Q: Which two proteins are involved?

A: The target is nicotinic acid mononucleotide adenyltransferase from Bacteroidota, possibly just one domain of it: MKHLICLFLLTTLALNAQENEPRREFVQEGESVKFTEYHVNGNISQTGYFLDGKNHGDWVSYDLHGNKISEGSFEAGKKVNRWLFWNGDSLIEVDYKDNKILRAKKWIKPELLASSSD

The starting design is a 66-residue minibinder: EDAAEKIYDLLDSILDITDKKAKKKAVKAAIKYLKKLNGDDDDTEIDEESPAKDVLEILEFLLENI

Predicted complex (target, then binder):
Amino acid sequence: MKHLICLFLLTTLALNAQENEPRREFVQEGESVKFTEYHVNGNISQTGYFLDGKNHGDWVSYDLHGNKISEGSFEAGKKVNRWLFWNGDSLIEVDYKDNKILRAKKWIKPELLASSSD
Amino acid sequence: EDAAEKIYDLLDSILDITDKKAKKKAVKAAIKYLKKLNGDDDDTEIDEESPAKDVLEILEFLLENI
């Protein structure tokens, strides 16, 4: 009786701790797996794809309020092409080749809006 | 040129930090490192853009906005 009660309390505590962790969802989409992770408030924290168990395709992350904080692409688990990182009122644009930065530039949000494509 | 790659690798590692407090600390440390590196090797004046100058400007910009 005593040992059973202690075991039950420990399992209840572990379940409660597990329920407070970020929720993750994996959905098979053809050869790729779509991944979505959530903040504790239910807003999406990041979403993207895996191919052959590696980050692949377009990825995006968000803060607790749903504001984008990063976006870009992976190929075979390595950052490629143009990545954008938002930091408050600013944007850092980074060009990658296989995880290596080729160039990086800073932009202020009004300047970015003025230079964005039509 | 090997130095340029290491400087960009430093920036890349900081951009991946998601914890704002840890990111701010890493940015401050990187700024200090890059300023010391440039100040110690002042024998040759290079008027052209350099990865160290570009990354330093980005890091100082990040520090103001984190």

All structures and binding effects here are computed estimates that would need experimental confirmation.

Q: Where does the binder sit?

A: Against the target's strands and adjoining loops. On the binder's first helix, Tyr8, Leu11 and Asp12 pack against target Ile101, and Leu15 against Phe85. Binder Glu5 and Asp9 pair with target Lys100, and Asp12 and Asp16 with Lys79. On the third helix, Ile58, Phe61 and Leu62 share target Ile92, while Asn65 meets target Asn87.

Q: Does changing binder glutamate 5 to glutamine and glutamate 57 to aspartate favour predicted binding or disfavour it?

A: Neither, it seems, so the starting design stays. Position 5 trades its salt bridge with target Lys100 for a hydrogen bond to the Ile101 backbone, perhaps an even exchange. Position 57 only grazes target Lys106 either way, and binder Leu62 loses contact with target Asn87.

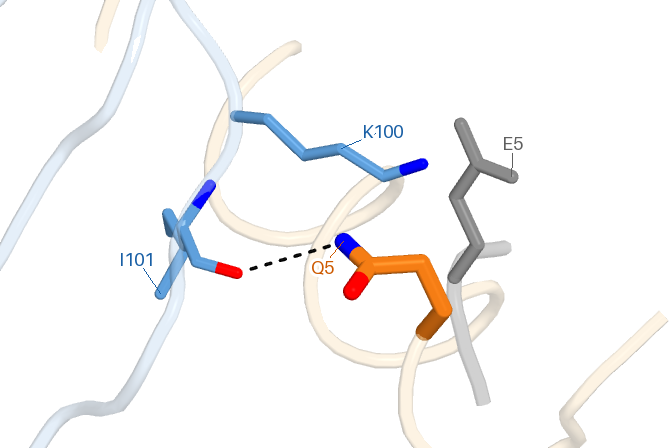
Glutamate 5 to glutamine near target Lys100 and Ile101, with the old side chain gray, the new orange and target residues blue. These views use one predicted model apiece and draw its polar contacts as dashes; some don't hold up in repeat predictions, and the text doesn't count them.

Q: Is the predicted effect of tyrosine 8 to arginine, aspartate 12 to glutamate and phenylalanine 61 to leucine positive, negative or null?

A: Negative, with no reliable placement of the binder. Tyr8 and Asp12 pack on target Ile101, and Phe61 on Ser90, Ile92, Lys106 and Ile108. Both helices may lose their fit, but no single replacement can be blamed.

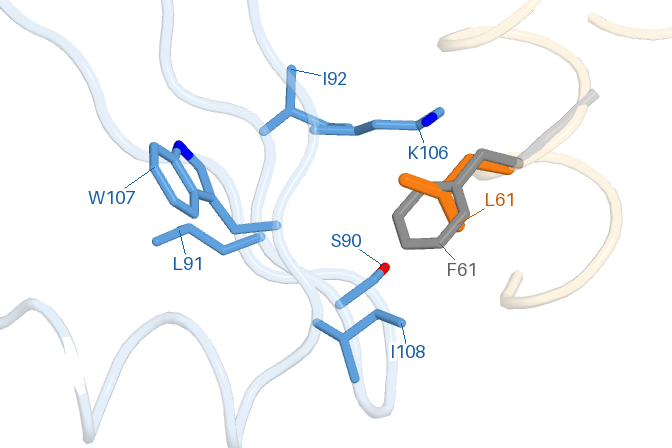
Phenylalanine 61 to leucine, overlaid on the earlier pose near target Ser90, Ile92 and Lys106.

Q: True or false: aspartate 12 to leucine with leucine 62 to threonine would favour binding in the model.

A: False; it is expected to weaken binding, and the pose becomes uncertain. Leucine cannot reproduce Asp12's salt bridge to target Lys79 or hydrogen bond to Tyr96. Threonine also offers target Ile92 less hydrophobic surface than Leu62.

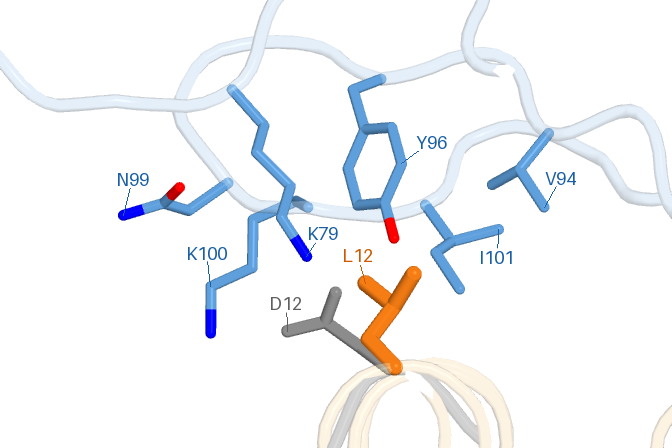
Aspartate 12 to leucine, overlaid on the earlier pose near target Lys79, Tyr96 and Ile101.

Q: Do leucine 11 to glutamate and isoleucine 58 to leucine help or hurt predicted binding?

A: They hurt, leaving no dependable pose. Glutamate would bring charge against the target's hydrophobic Ile101, while leucine's different branching might disturb Ile58's fit on target Ile92 and Ala104.

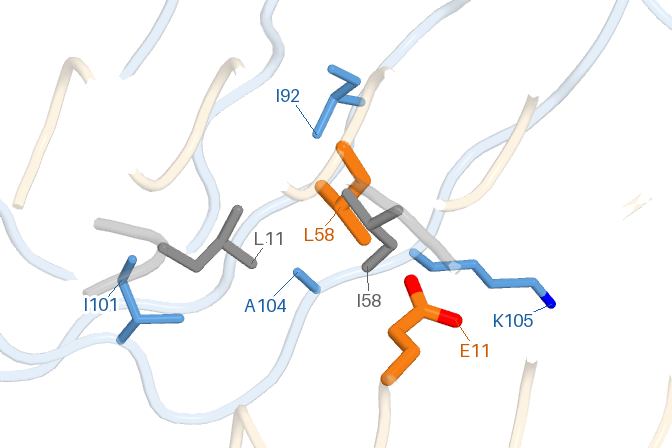
Isoleucine 58 to leucine and leucine 11 to glutamate, with target Ile92, Ile101 and Ala104.

Q: What sign does the computed effect of phenylalanine 61 to tyrosine take?

A: Negative, and the binder's placement is unclear. The only addition is a hydroxyl, so the longer ring plausibly fits poorly where Phe61 lies against target Ser90, Ile92, Lys106 and Ile108.

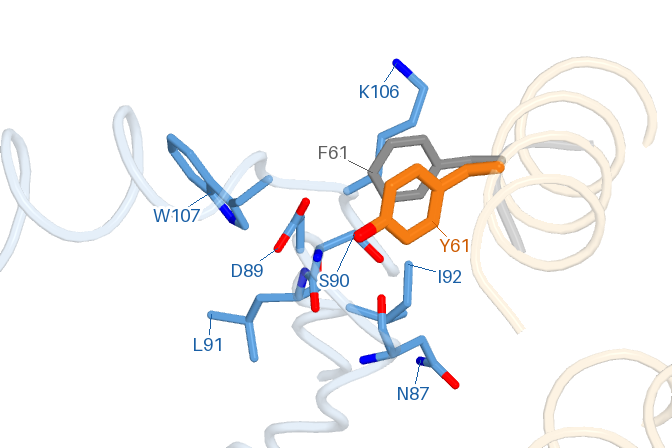
Phenylalanine 61 to tyrosine, overlaid on the earlier pose near target Ser90, Ile92 and Lys106.

Q: True or false: isoleucine 7 to alanine with phenylalanine 61 to glutamate would improve predicted binding.

A: True, by a large margin, and this becomes the best design so far. Glu61 gives up target Ile92 and Ile108, still packs on Ser90 and Lys106, and gains a hydrogen bond to Ser90 and a backbone hydrogen bond with Asn87. An acid plausibly suits this polar, lysine-flanked patch. Position 7 has no steady target contact before or after, though its contribution cannot be excluded.

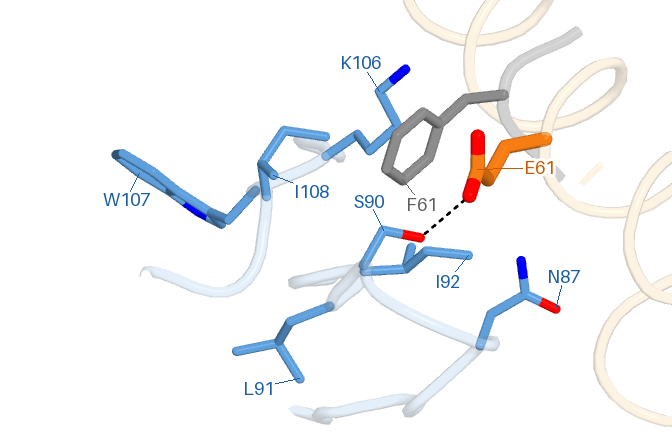
Phenylalanine 61 to glutamate, with target Asn87, Ser90 and Lys106.

Q: Does the next round, aspartate 2 to serine, threonine 44 to leucine and serine 50 to glutamate, favour or disfavour modelled binding?

A: It favours it, and all three are carried forward. Positions 2 and 44 lie in loops and 50 in the third helix. None consistently touches the target in either form, so contacts leave the gain unexplained.

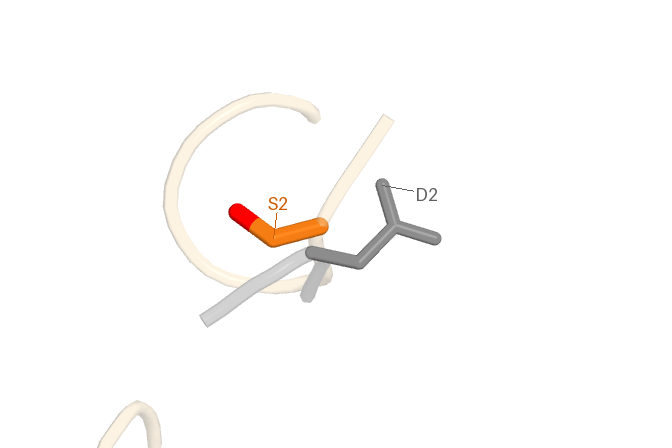
Aspartate 2 to serine, with no target residue close enough to draw.

Q: Positive, negative or null for predicted affinity: leucine 15 to isoleucine, glutamate 57 to valine and asparagine 65 to leucine?

A: Strongly negative, without a trustworthy pose. Leu15 rests on target Phe85, Asn65 meets Asn87, and Glu57 just brushes Lys106. The replacements may spoil those fits, and isoleucine and valine, which branch near the backbone, also tend to suit helices less well.

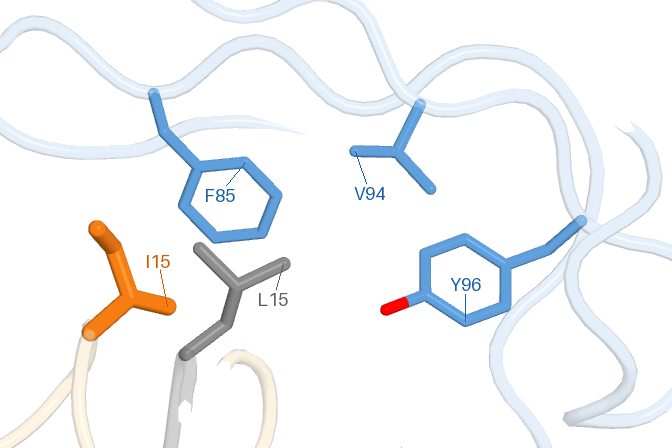
Leucine 15 to isoleucine, with target Phe85, Val94 and Tyr96.

Q: True or false: tyrosine 8 to asparagine, aspartate 12 to leucine and asparagine 65 to threonine would strengthen computed binding.

A: False; it is predicted to be far weaker, with no clear docking position. Tyr8 by now spans target Ile101, Leu102 and Arg103, a stretch asparagine could hardly cover. Asp12's polar bonds would again go, and the contact with target Asn87 may suffer too.

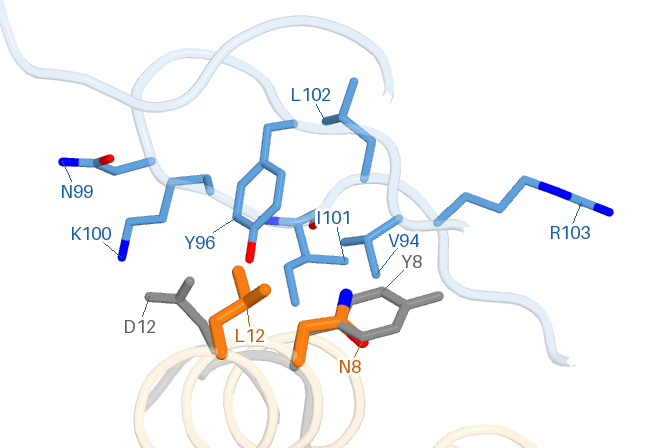
Tyrosine 8 to asparagine and aspartate 12 to leucine, overlaid on the earlier pose near target Tyr96, Ile101 and Arg103.

Q: Which way do leucine 62 to proline and asparagine 65 to threonine move predicted binding?

A: Sharply down, and the pose is unresolved. Both original residues meet target Asn87, and Leu62 also covers Ile92. Proline lacks the backbone hydrogen a helix needs, making it a likely culprit, though threonine may contribute.

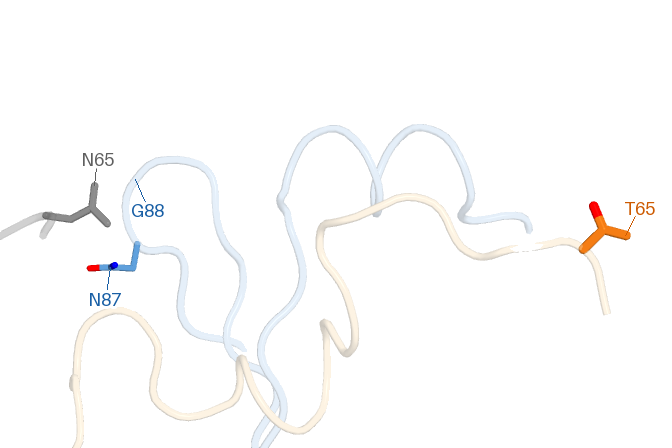
Asparagine 65 to threonine, overlaid on the earlier pose near target Asn87 and Gly88.

Q: Is the expected effect of tyrosine 8 to phenylalanine, leucine 11 to valine and glutamate 61 to arginine positive, negative or null?

A: Very negative; no convincing complex emerges. Arginine would put positive charge beside target Lys106 and could break Glu61's bond to Ser90. The other two replacements trim side chains that pack on target Ile101, so the cause may be shared.

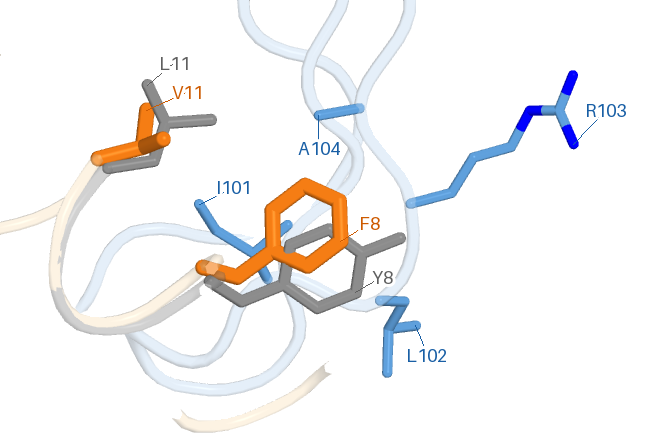
Tyrosine 8 to phenylalanine and leucine 11 to valine, overlaid on the earlier pose near target Ile101, Leu102 and Arg103.

Q: True or false: alanine 52 to isoleucine would favour predicted binding.

A: True, and it joins the best design so far. Neither side chain makes steady target contact from this third-helix position. Better packing within the binder is possible, but the interface contacts offer no explanation.

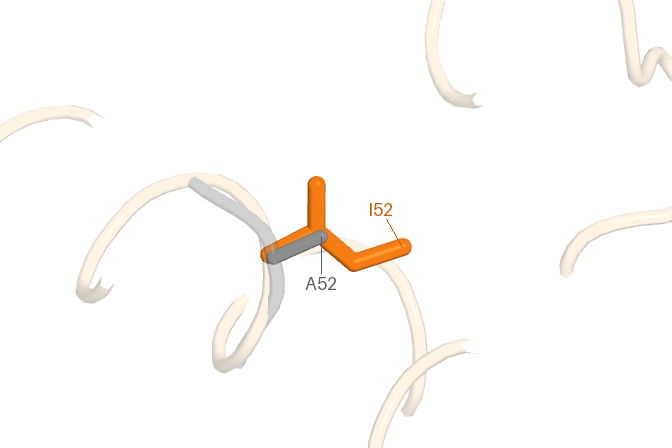
Alanine 52 to isoleucine, with no target residue close enough to draw.

Q: Does aspartate 40 to asparagine favour or disfavour binding in the model?

A: Apparently neither, so Asp40 stays. This second-helix position has no lasting target contact with or without its charge.

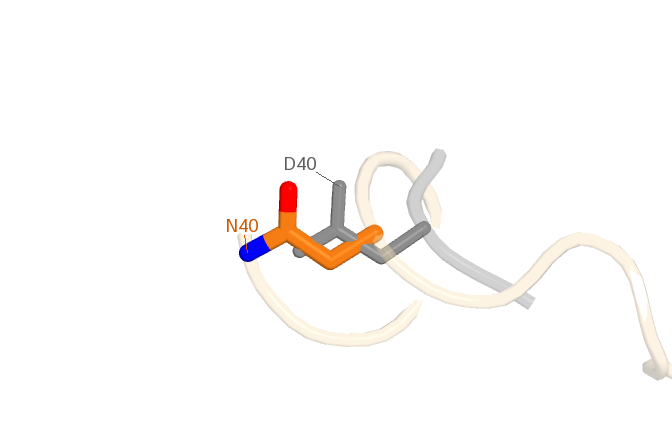
Aspartate 40 to asparagine, with no target residue close enough to draw.

Q: What is the predicted effect of leucine 11 to glutamate, leucine 15 to tyrosine and leucine 62 to phenylalanine?

A: Heavily negative, with the binder's position in doubt. These leucines cover target Ile101, Phe85 and Ile92, respectively. A charge and two bulky rings may be more than that surface accommodates.

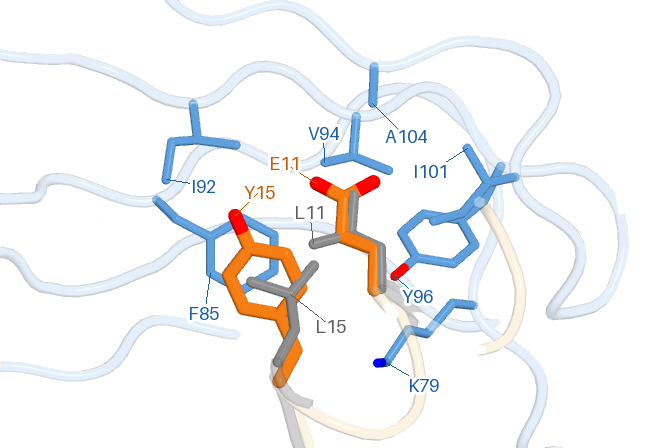
Leucine 15 to tyrosine and leucine 11 to glutamate, overlaid on the earlier pose near target Phe85 and Ile101.

Q: True or false: just leucine 15 to tyrosine and leucine 62 to phenylalanine would favour computed binding.

A: False; predicted binding is again far worse and the pose unreliable. The two rings therefore suffice without Glu11. Crowding against target Phe85, or Asn87 and Ile92, is plausible, but which ring matters more is unknown.

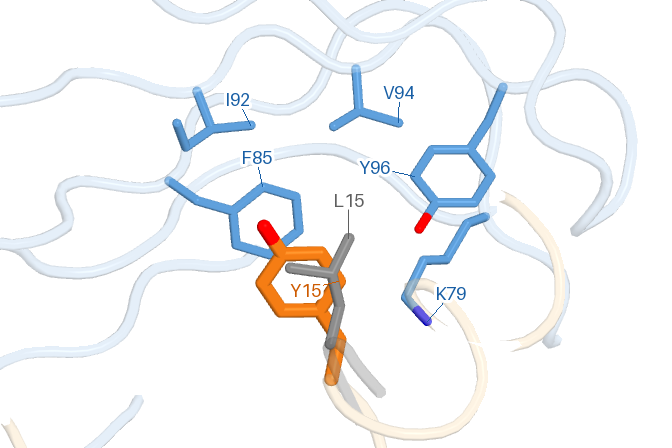
Leucine 15 to tyrosine, with target Phe85, Ile92 and Tyr96.

Q: Do aspartate 16 to glutamate and glutamate 61 to glutamine favour or disfavour predicted binding?

A: They disfavour it. Glu16 keeps the salt bridge to target Lys79 and adds packing there. Gln61 retains its packing and the backbone bond with target Asn87, but loses the hydrogen bond to Ser90 and a salt bridge that Glu61 now makes with Lys106. That points to the lost charge, although the two replacements are not separated.

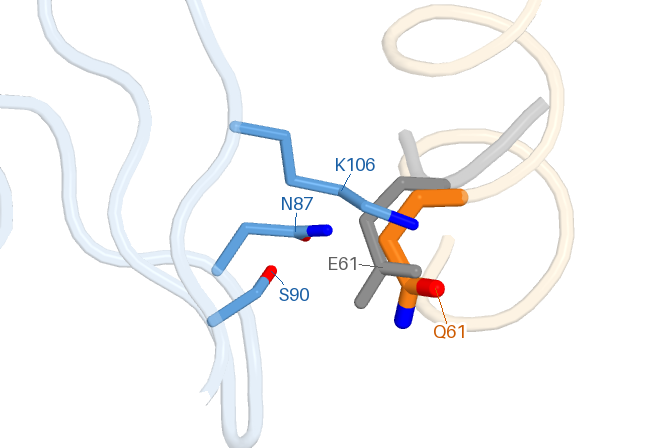
Glutamate 61 to glutamine, with target Asn87, Ser90 and Lys106.

Q: Which design is best overall?

A: The one carrying Ser2, Ala7, Leu44, Glu50, Ile52 and Glu61: ESAAEKAYDLLDSILDITDKKAKKKAVKAAIKYLKKLNGDDDDLEIDEEEPIKDVLEILEELLENI

Its predicted binding is far better than the starting design's, and its interface is modelled with confidence.

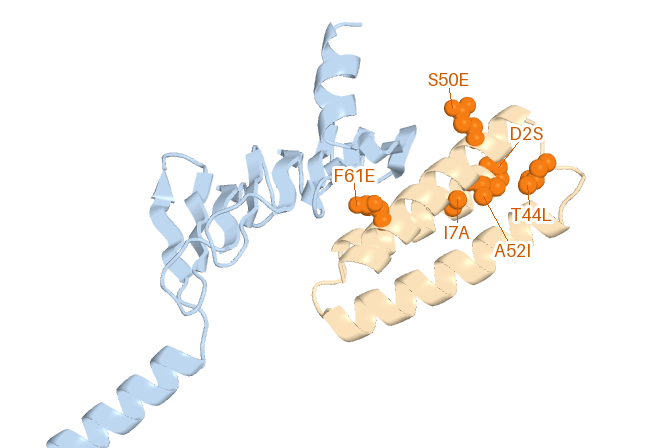
The final complex, with the target pale blue, the binder pale orange and changed side chains as orange spheres.

Q: What does this target want from a binder?

A: The predictions favour a close-fitting hydrophobic centre bordered by acids. Binder Tyr8 and Leu11 cover target Ile101, Leu15 covers Phe85, and Ile58 and Leu62 cover Ile92. Binder Asp9 pairs with target Lys100, and Asp12 and Asp16 with Lys79, Asp12 also bonding to Tyr96. At binder position 61, they favour glutamate, reaching target Ser90 and Lys106, with Asn65 nearby against target Asn87. Positions away from the interface can also help.

They argue against charge at binder position 11, leucine at 12, larger rings at 15 and 62 together, proline at 62, and tyrosine, arginine or glutamine at 61. Except for tyrosine at 61, these cautions come from combined replacements, so each residue's own role remains an inference.